Designing a minibinder against a Streptomyces cysteine-rich CPCC domain-containing protein

Target sequence: MRSVEDEDVCRVCGYTDGSQFFEDTWPTHIICDCCGWESGTQALGLEGTREYRGLWLGQGAEWFSRGARPKDRDVLEQVRNIPAHSR

Starting binder: NKALKKEVKKKTKLFERQIEKHADRAKLQVKEAKSKKEKEAIKASYLFKMSVILFRLYKFYVKKTGDIKAAIKKVIKLLKYVLKTLKKLQ

Here is the predicted structure of the unmutated complex.
């Protein structure tokens, strides 16, 4: 089980490619390929995370990064991965 | 071994893509900036974030390969890209 210290799942959308958004509790500034969320710069608290998620969902849960989109993407299954502390 | 080389290549590519995404984001931020102070803050923020990402790449590469010289060479190549991007953020 991964702790918040080494979190590798996007707090906004639940996407992961194995990249850590936090290392030893510090943000890594990794930008999520799916929703564009950057650890340490955007939506730092729970309220901000929910606001970012709402905007992303409201725009259609669009894929952020060029050329990295999974072919059989299932947004509903992906969002199940959102950490409990960020729901 | 073969699995190790594949892991190193895959993870290095993820770091490289992150540097590119940050460069693109910084360019857009500078384009939309309303003042010289805001542009300088964007440049400083970009440089700080790239130092974090490059240090993490260095640590990962050394941990997996034990090859400090190769790790430094990889980081220097990407640092050159970062510095070139900073010059474009006028």
């Amino acid at each position: 089980m991964r702790s918040v210290e080494d979190e590798d799942v996007c707090r906004v959308c639940g996407y992961t490619d194995g990249s850590q958004f936090f290392e030893d509790t510090w943000p890594t500034h990794i930008i999520c390929d799916c929703c564009g969320w950057e650890s340490g710069t955007q939506a730092l608290g729970l309220e901000g995370t929910r606001e970012y998620r709402g905007l992303w969902l409201g725009q259609g849960a669009e894929w952020f990064s060029r050329g990295a989109r999974p072919k059989d993407r299932d947004v509903l299954e992906q969002v199940r991965n959102i950490p409990a502390h960020s729901r | 071994n073969k699995a190790l080389k594949k892991e190193v290549k895959k993870k290095t590519k993820l770091f490289e893509r992150q540097i590119e995404k940050h460069a693109d984001r910084a360019k857009l931020q500078v384009k939309e900036a309303k003042s010289k102070k805001e542009k300088e803050a964007i440049k400083a923020s970009y440089l700080f974030k790239m130092s974090v990402i490059l240090f993490r790449l260095y640590k990962f590469y050394v941990k997996k390969t034990g090859d400090i010289k190769a790790a430094i060479k990889k980081v220097i190549k990407l640092l050159k890209y970062v510095l070139k991007t900073l010059k474009k953020l006028q």

All structures and outcomes here are computed rather than measured, with a model's assessment of the interface standing in for binding.

The first variant is Gln18→Ala/Arg25→Glu/Arg56→Tyr/Lys59→Arg. On the binder's first helix, Gln18 hydrogen-bonds to the backbone of target Ile31, and Arg25 forms a salt bridge with target Glu38. On the second, Arg56 and Lys59 both pair with target Glu23. Predicted binding is sharply reduced, and no reliable pose emerges. Putting a glutamate opposite Glu38 may well be costly, though the substitutions cannot be separated.

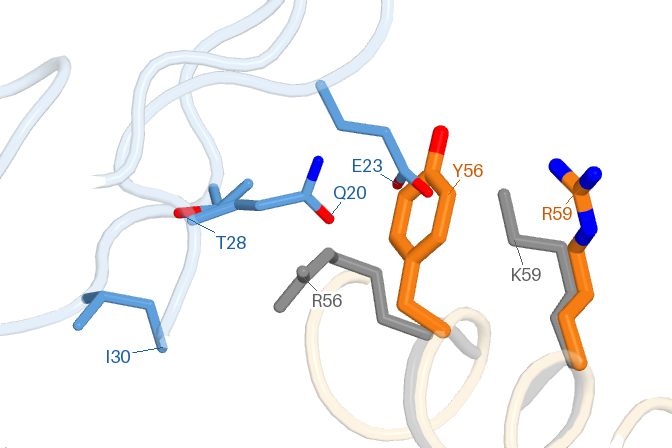
Arg56→Tyr/Lys59→Arg laid onto the earlier pose near target Gln20, Glu23 and Thr28, with old side chains gray, new ones orange and target residues blue. Each close-up shows one of several predicted models, with close polar atoms joined by dashes; the description keeps to bonds found in a majority of the models.

Lys49→His replaces a second-helix lysine that lies against target His29, pairs with Glu38 and hydrogen-bonds to Thr41. The variant ranks lower than the starting design. Histidine still reaches all of these residues, but the salt bridge becomes a hydrogen bond and several first-helix contacts disappear. A shorter, mostly neutral side chain probably suits this acidic spot less well.

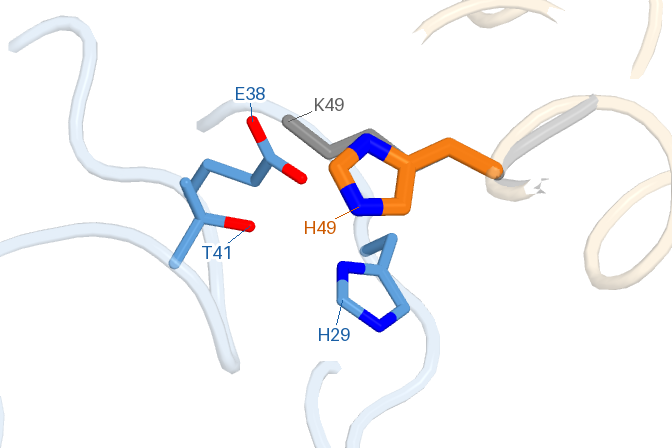
Lys49→His beside target His29, Glu38 and Thr41.

Lys11→Arg changes a first-helix residue that only grazes target Gly18. Predicted binding improves, and this becomes the working design. Arg11 hydrogen-bonds to the Gly18 backbone, although binder Arg56 loses its bond to target Gln20. The guanidinium group likely reaches the loop more readily than lysine's amine while keeping the positive charge.

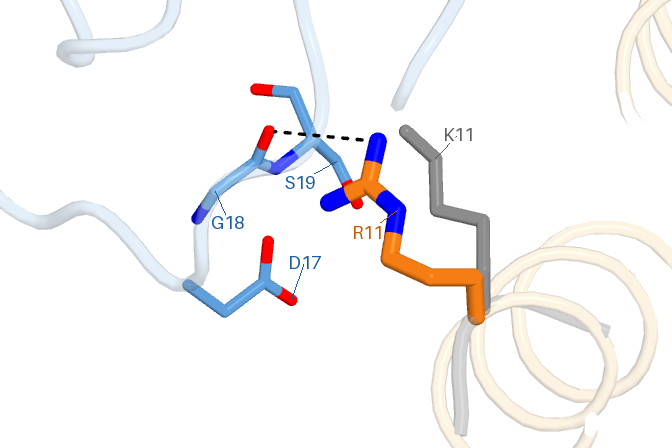
Lys11→Arg beside target Asp17, Gly18 and Ser19.

In Leu14→Ala/Gln18→Ile/Arg25→Phe/Lys59→Glu, the outgoing leucine rests on target Asp17, the glutamine and arginine bond to the backbone of target Ile31 and Gly36 respectively, and the lysine now just brushes Glu23. This ranks far below the working design, with no dependable pose. Isoleucine and phenylalanine side chains cannot make those hydrogen bonds, and a glutamate might repel Glu23.

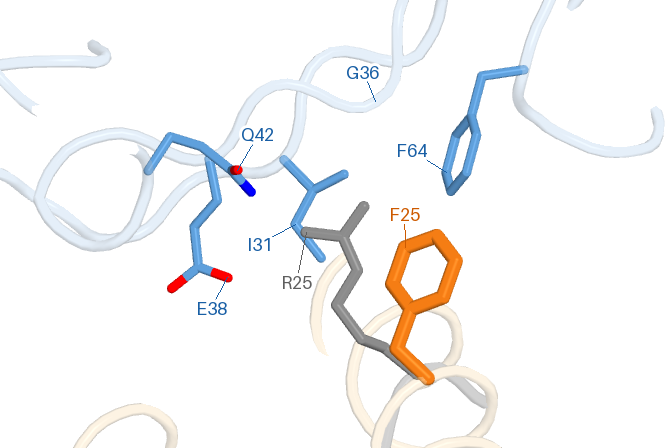
Arg25→Phe laid onto the earlier pose near target Ile31, Gly36, Glu38 and Phe64.

Gln18→Asn shortens the amide that sits against target Ile30 and Ile31 and bonds to the latter's backbone. The result is inferior by the score. Asparagine keeps the hydrogen bond and the Ile30 contact but no longer packs against Ile31, which may explain the cost in this setting.

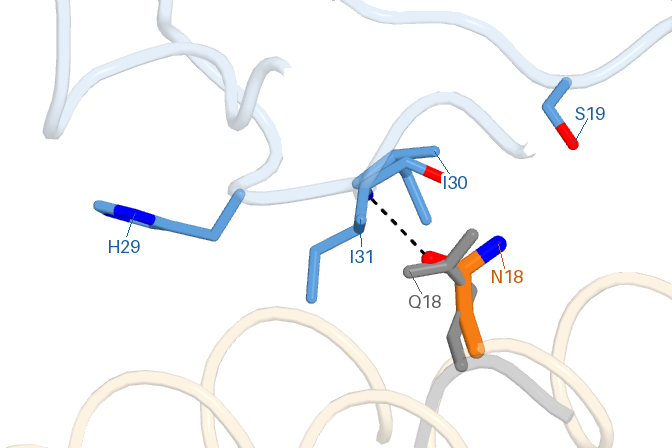
Gln18→Asn with target Ser19, His29, Ile30 and Ile31.

Ala23→Leu enlarges a first-helix residue that has no lasting contact with the target. Predicted binding is reduced. The leucine makes none either, and binder Lys49 loses its hydrogen bond to target Thr41, so any effect is presumably indirect.

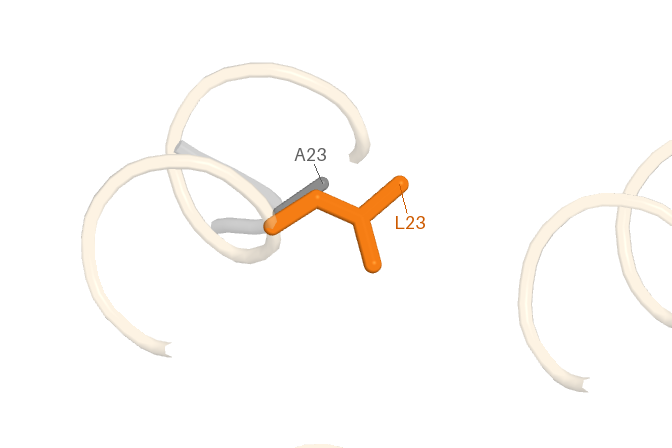
Ala23→Leu, with no target residue close enough to be drawn.

Of the positions in Leu28→Arg/Ile42→Val/Lys49→His/Tyr61→Arg, only Lys49 engages the target, at His29, Glu38 and Thr41. The variant ranks far lower. His49 keeps His29 and Thr41 but loses Glu38, and binder Arg25 comes away from target Ile31 and Gly36. This agrees with the earlier histidine result, though the other substitutions could also disturb the binder's helices.

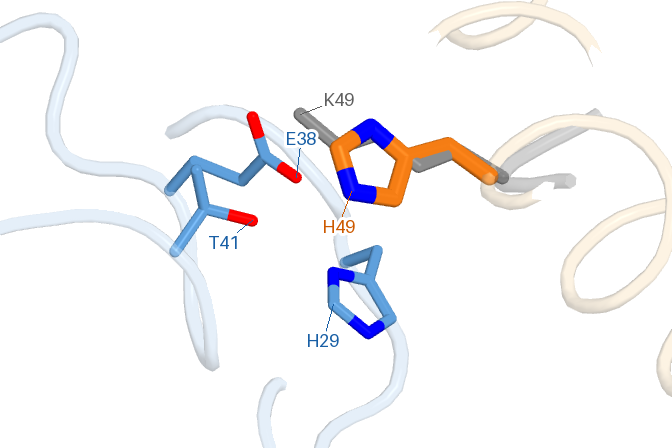
Lys49→His near target His29, Glu38 and Thr41.

Arg11→Ala/Lys21→Asp/His22→Phe/Asp24→Ser falls entirely on the first helix. Arg11, Lys21 and His22 bond to the backbone of target Gly18, Ile31 and His29 respectively, while Lys21 also pairs with target Asp33, and Asp24 with Arg66. Predicted binding drops steeply, and the model cannot place the binder with confidence. Losing these polar links and setting an aspartate near Asp33 are both plausible causes.

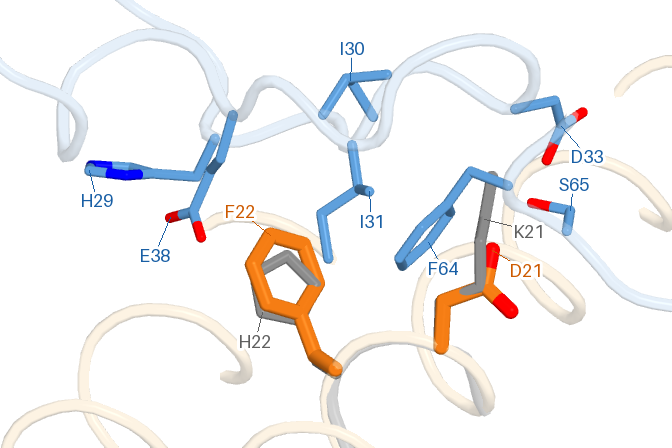
His22→Phe/Lys21→Asp laid onto the earlier pose near target His29, Ile31, Asp33 and Glu38.

Lys10→Arg/Gln18→Arg/His22→Leu/Ala70→Glu combines two positions lacking steady target contacts with Gln18 and His22, which bond to the backbone of the target's His29–Ile31 strand. It is far inferior by the score, and its pose is uncertain. Leucine cannot replace histidine's hydrogen bond, and arginine may be too long for position 18.

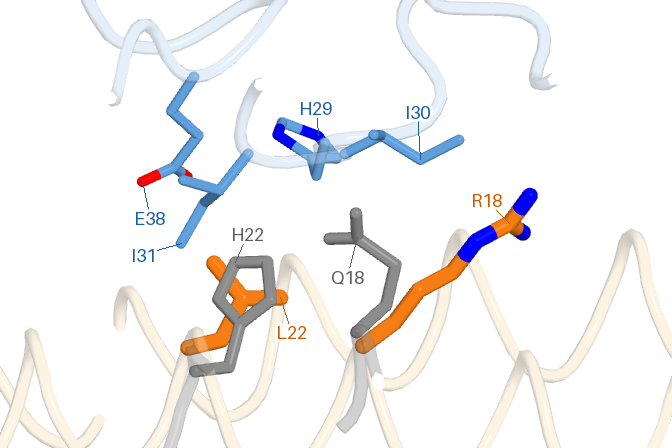
His22→Leu/Gln18→Arg near target His29, Ile30, Ile31 and Glu38.

Ile53→Ala trims a second-helix residue that lightly touches target Thr28 and His29. It ranks lower. Alanine makes no steady contact, binder Arg11 loses its bond to target Gly18, and binder Gln18 stops packing against target Ile31. The isoleucine's bulk may help seat the helices, despite its marginal direct contact.

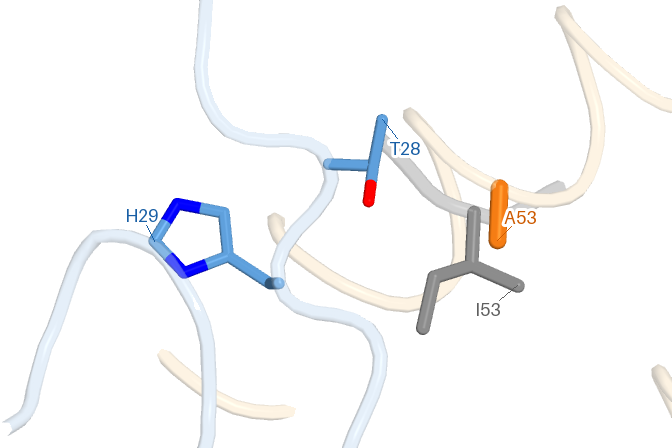
Ile53→Ala opposite target Thr28 and His29.

Next comes Lys10→Arg/Lys21→Met/Val52→Gln/Lys59→Arg. Lys10 has no steady partner, Lys21 engages target Ile31 and Asp33, Val52 rests on target His29, and Lys59 skims Glu23. Predicted binding is improved, making this the working design. Arg10 bonds to the backbone of target Asp17, and Arg59 forms a salt bridge with Glu23. Met21 gives up lysine's polar links to lie against target Ile31 and Phe64, while Gln52 has no stable contact. Better reach by the arginines and a nonpolar match for methionine could each contribute.

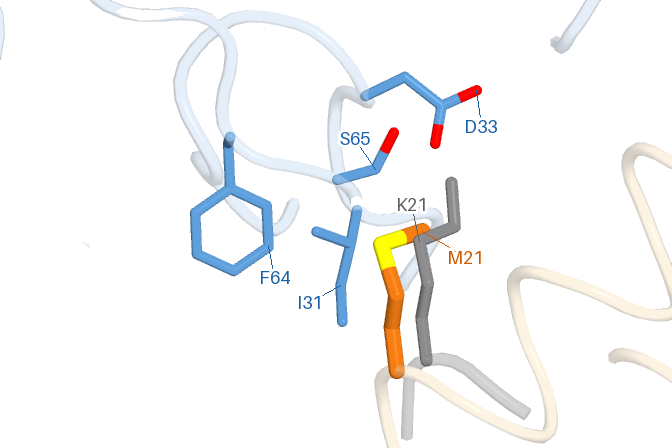
Lys21→Met among target Ile31, Asp33, Phe64 and Ser65.

Leu14→Ile/Gln18→Asn/Ile72→Lys/Lys77→Glu alters the leucine on target Asp17, the glutamine on target Ile30 and Ile31, and two third-helix residues outside the interface. The variant ranks higher and is carried forward. Ile14 stays on Asp17, and Asn18 now keeps both isoleucine contacts along with the backbone bond. Binder Arg25 loses its salt bridge to target Glu38, among other losses, so the contacts do not explain the gain. Since asparagine alone ranked lower earlier, its value may depend on its neighbors, or the gain may come from the other substitutions.

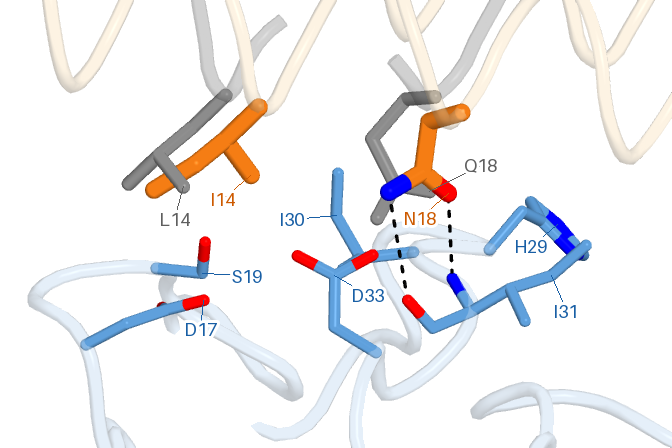
Gln18→Asn/Leu14→Ile near target Asp17, Ser19, Ile30 and Ile31.

Asn18→Gln/Lys34→Ser/Lys37→Glu/Ile68→Val restores the longer amide against target Ile30 and Ile31 and changes three residues away from the target. Predicted binding is reduced. Gln18 makes the same contacts as asparagine, and binder Arg25 even regains target Glu38, so the interface offers no clear reason. A less positive binder might suit this acidic target less well, although the working design took up Lys77→Glu.

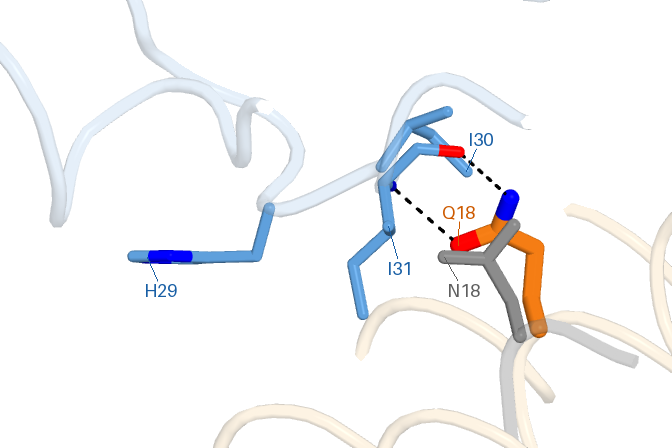
Asn18→Gln beside target His29, Ile30 and Ile31.

In Phe15→Thr/Met21→Ile/Arg56→Thr/Arg59→Phe, the original phenylalanine lies on target Ile30, the methionine on target Ile31, Phe64 and Ser65, and both arginines pair with Glu23. The variant falls far below the working design and has no reliable pose. It removes the positive charges facing Glu23 and puts shorter, branched side chains at the nonpolar contacts, and either could be responsible.

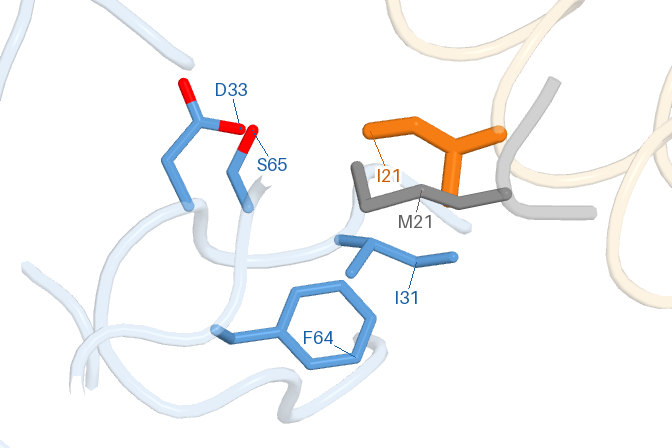
Met21→Ile near target Ile31, Asp33, Phe64 and Ser65.

Arg10→Trp/Arg11→Leu/Arg17→Ile/Asn18→Val swaps polar first-helix residues for hydrophobic ones. Arg10, Arg11 and Asn18 bond to the backbone of target Asp17, Gly18 and Ile31 respectively, and Arg17 pairs with target Asp33. Predicted binding is greatly reduced, with no trustworthy placement. Exposed backbone and carboxylate groups probably need polar partners, which hydrophobic bulk does not supply.

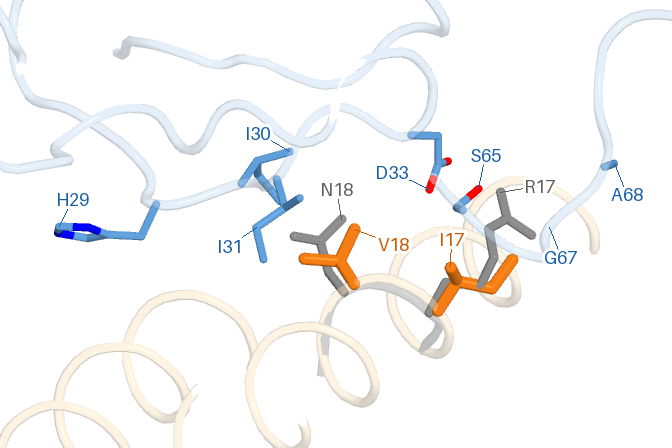
Arg17→Ile/Asn18→Val laid onto the earlier pose near target Ile30, Ile31, Asp33 and Gly67.

Arg10→Lys/Ile14→Leu/Met21→Lys/Tyr61→Leu returns three positions to their starting residues and changes a tyrosine outside the interface. Arg10 and Ile14 contact target Asp17, and Met21 contacts target Ile31, Phe64 and Ser65. The variant is far inferior by the score. Lys10 hardly reaches Asp17, while Leu14 still packs there. Lys21 recovers its polar links to Ile31 and Asp33 but leaves Phe64 and Ser65. This fits a preference for Arg10 and Met21, although losing Tyr61 may matter too.

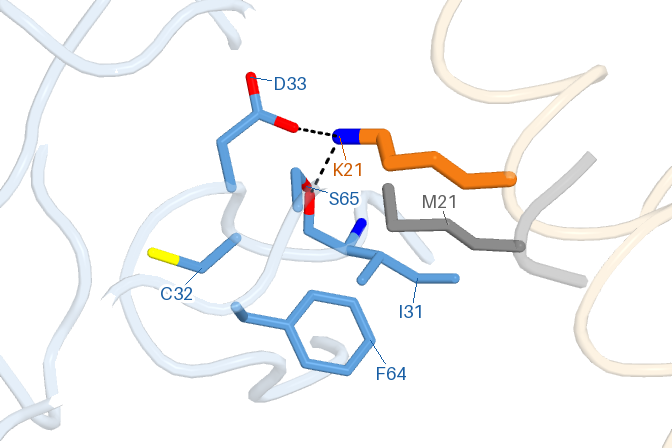
Met21→Lys with target Ile31, Asp33, Phe64 and Ser65.

Asn18→Asp exchanges the amide bonded to the backbone of target Ile31 for a carboxylate of nearly the same size. Predicted binding is sharply reduced, and no confident placement survives. Aspartate lacks the amide's hydrogen-bond donor and brings negative charge against the target's isoleucines, near Asp33, so chemistry rather than size is the likely cause.

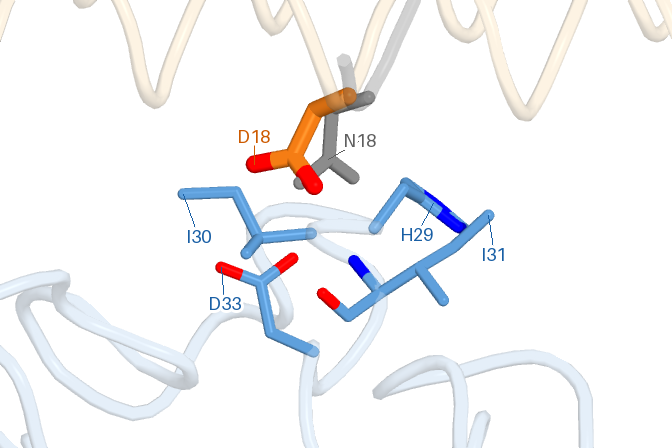
Asn18→Asp near target His29, Ile30, Ile31 and Asp33.

The best design is therefore the one reached with Leu14→Ile/Gln18→Asn/Ile72→Lys/Lys77→Glu, which also carries Lys11→Arg and Lys10→Arg/Lys21→Met/Val52→Gln/Lys59→Arg. It ranks far above the start, and its interface is predicted with confidence.

Final binder: NKALKKEVKRRTKIFERNIEMHADRAKLQVKEAKSKKEKEAIKASYLFKMSQILFRLYRFYVKKTGDIKAAKKKVIELLKYVLKTLKKLQ

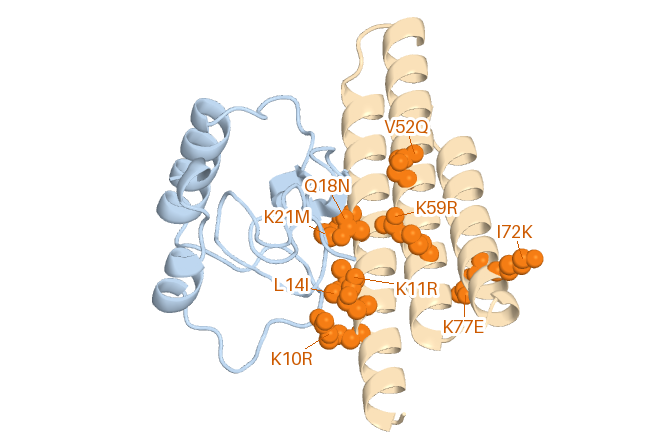
The final complex, with the target pale blue, the binder pale orange and side chains that differ from the start as orange spheres.

The predictions favor a first helix that offers hydrogen bonds to the target's exposed backbone: Arg10 and Arg11 to the Asp17–Gly18 loop, Asn18 to Ile31, His22 to His29 and Arg25 to Gly36. Position 18 does best with a neutral amide, whose preferred length may depend on context. Between these links the predictions favor nonpolar packing, with binder Ile14 on target Asp17, Phe15 on Ile30, and Met21 on Ile31 and Phe64. Long, positive side chains meet the target's acids, with binder Arg17 at Asp33, Lys49 at Glu38, and Arg56 and Arg59 at Glu23.

Single substitutions support arginine at binder position 11 and argue against aspartate at 18, histidine at 49, leucine at 23 and alanine at 53. The remaining preferences rest on grouped substitutions and modelled contacts, and are less certain. They suggest avoiding negative charge opposite the target's acidic residues, and avoiding hydrophobic replacements for side chains that bond to its backbone, except at position 21, where methionine finds a nonpolar patch.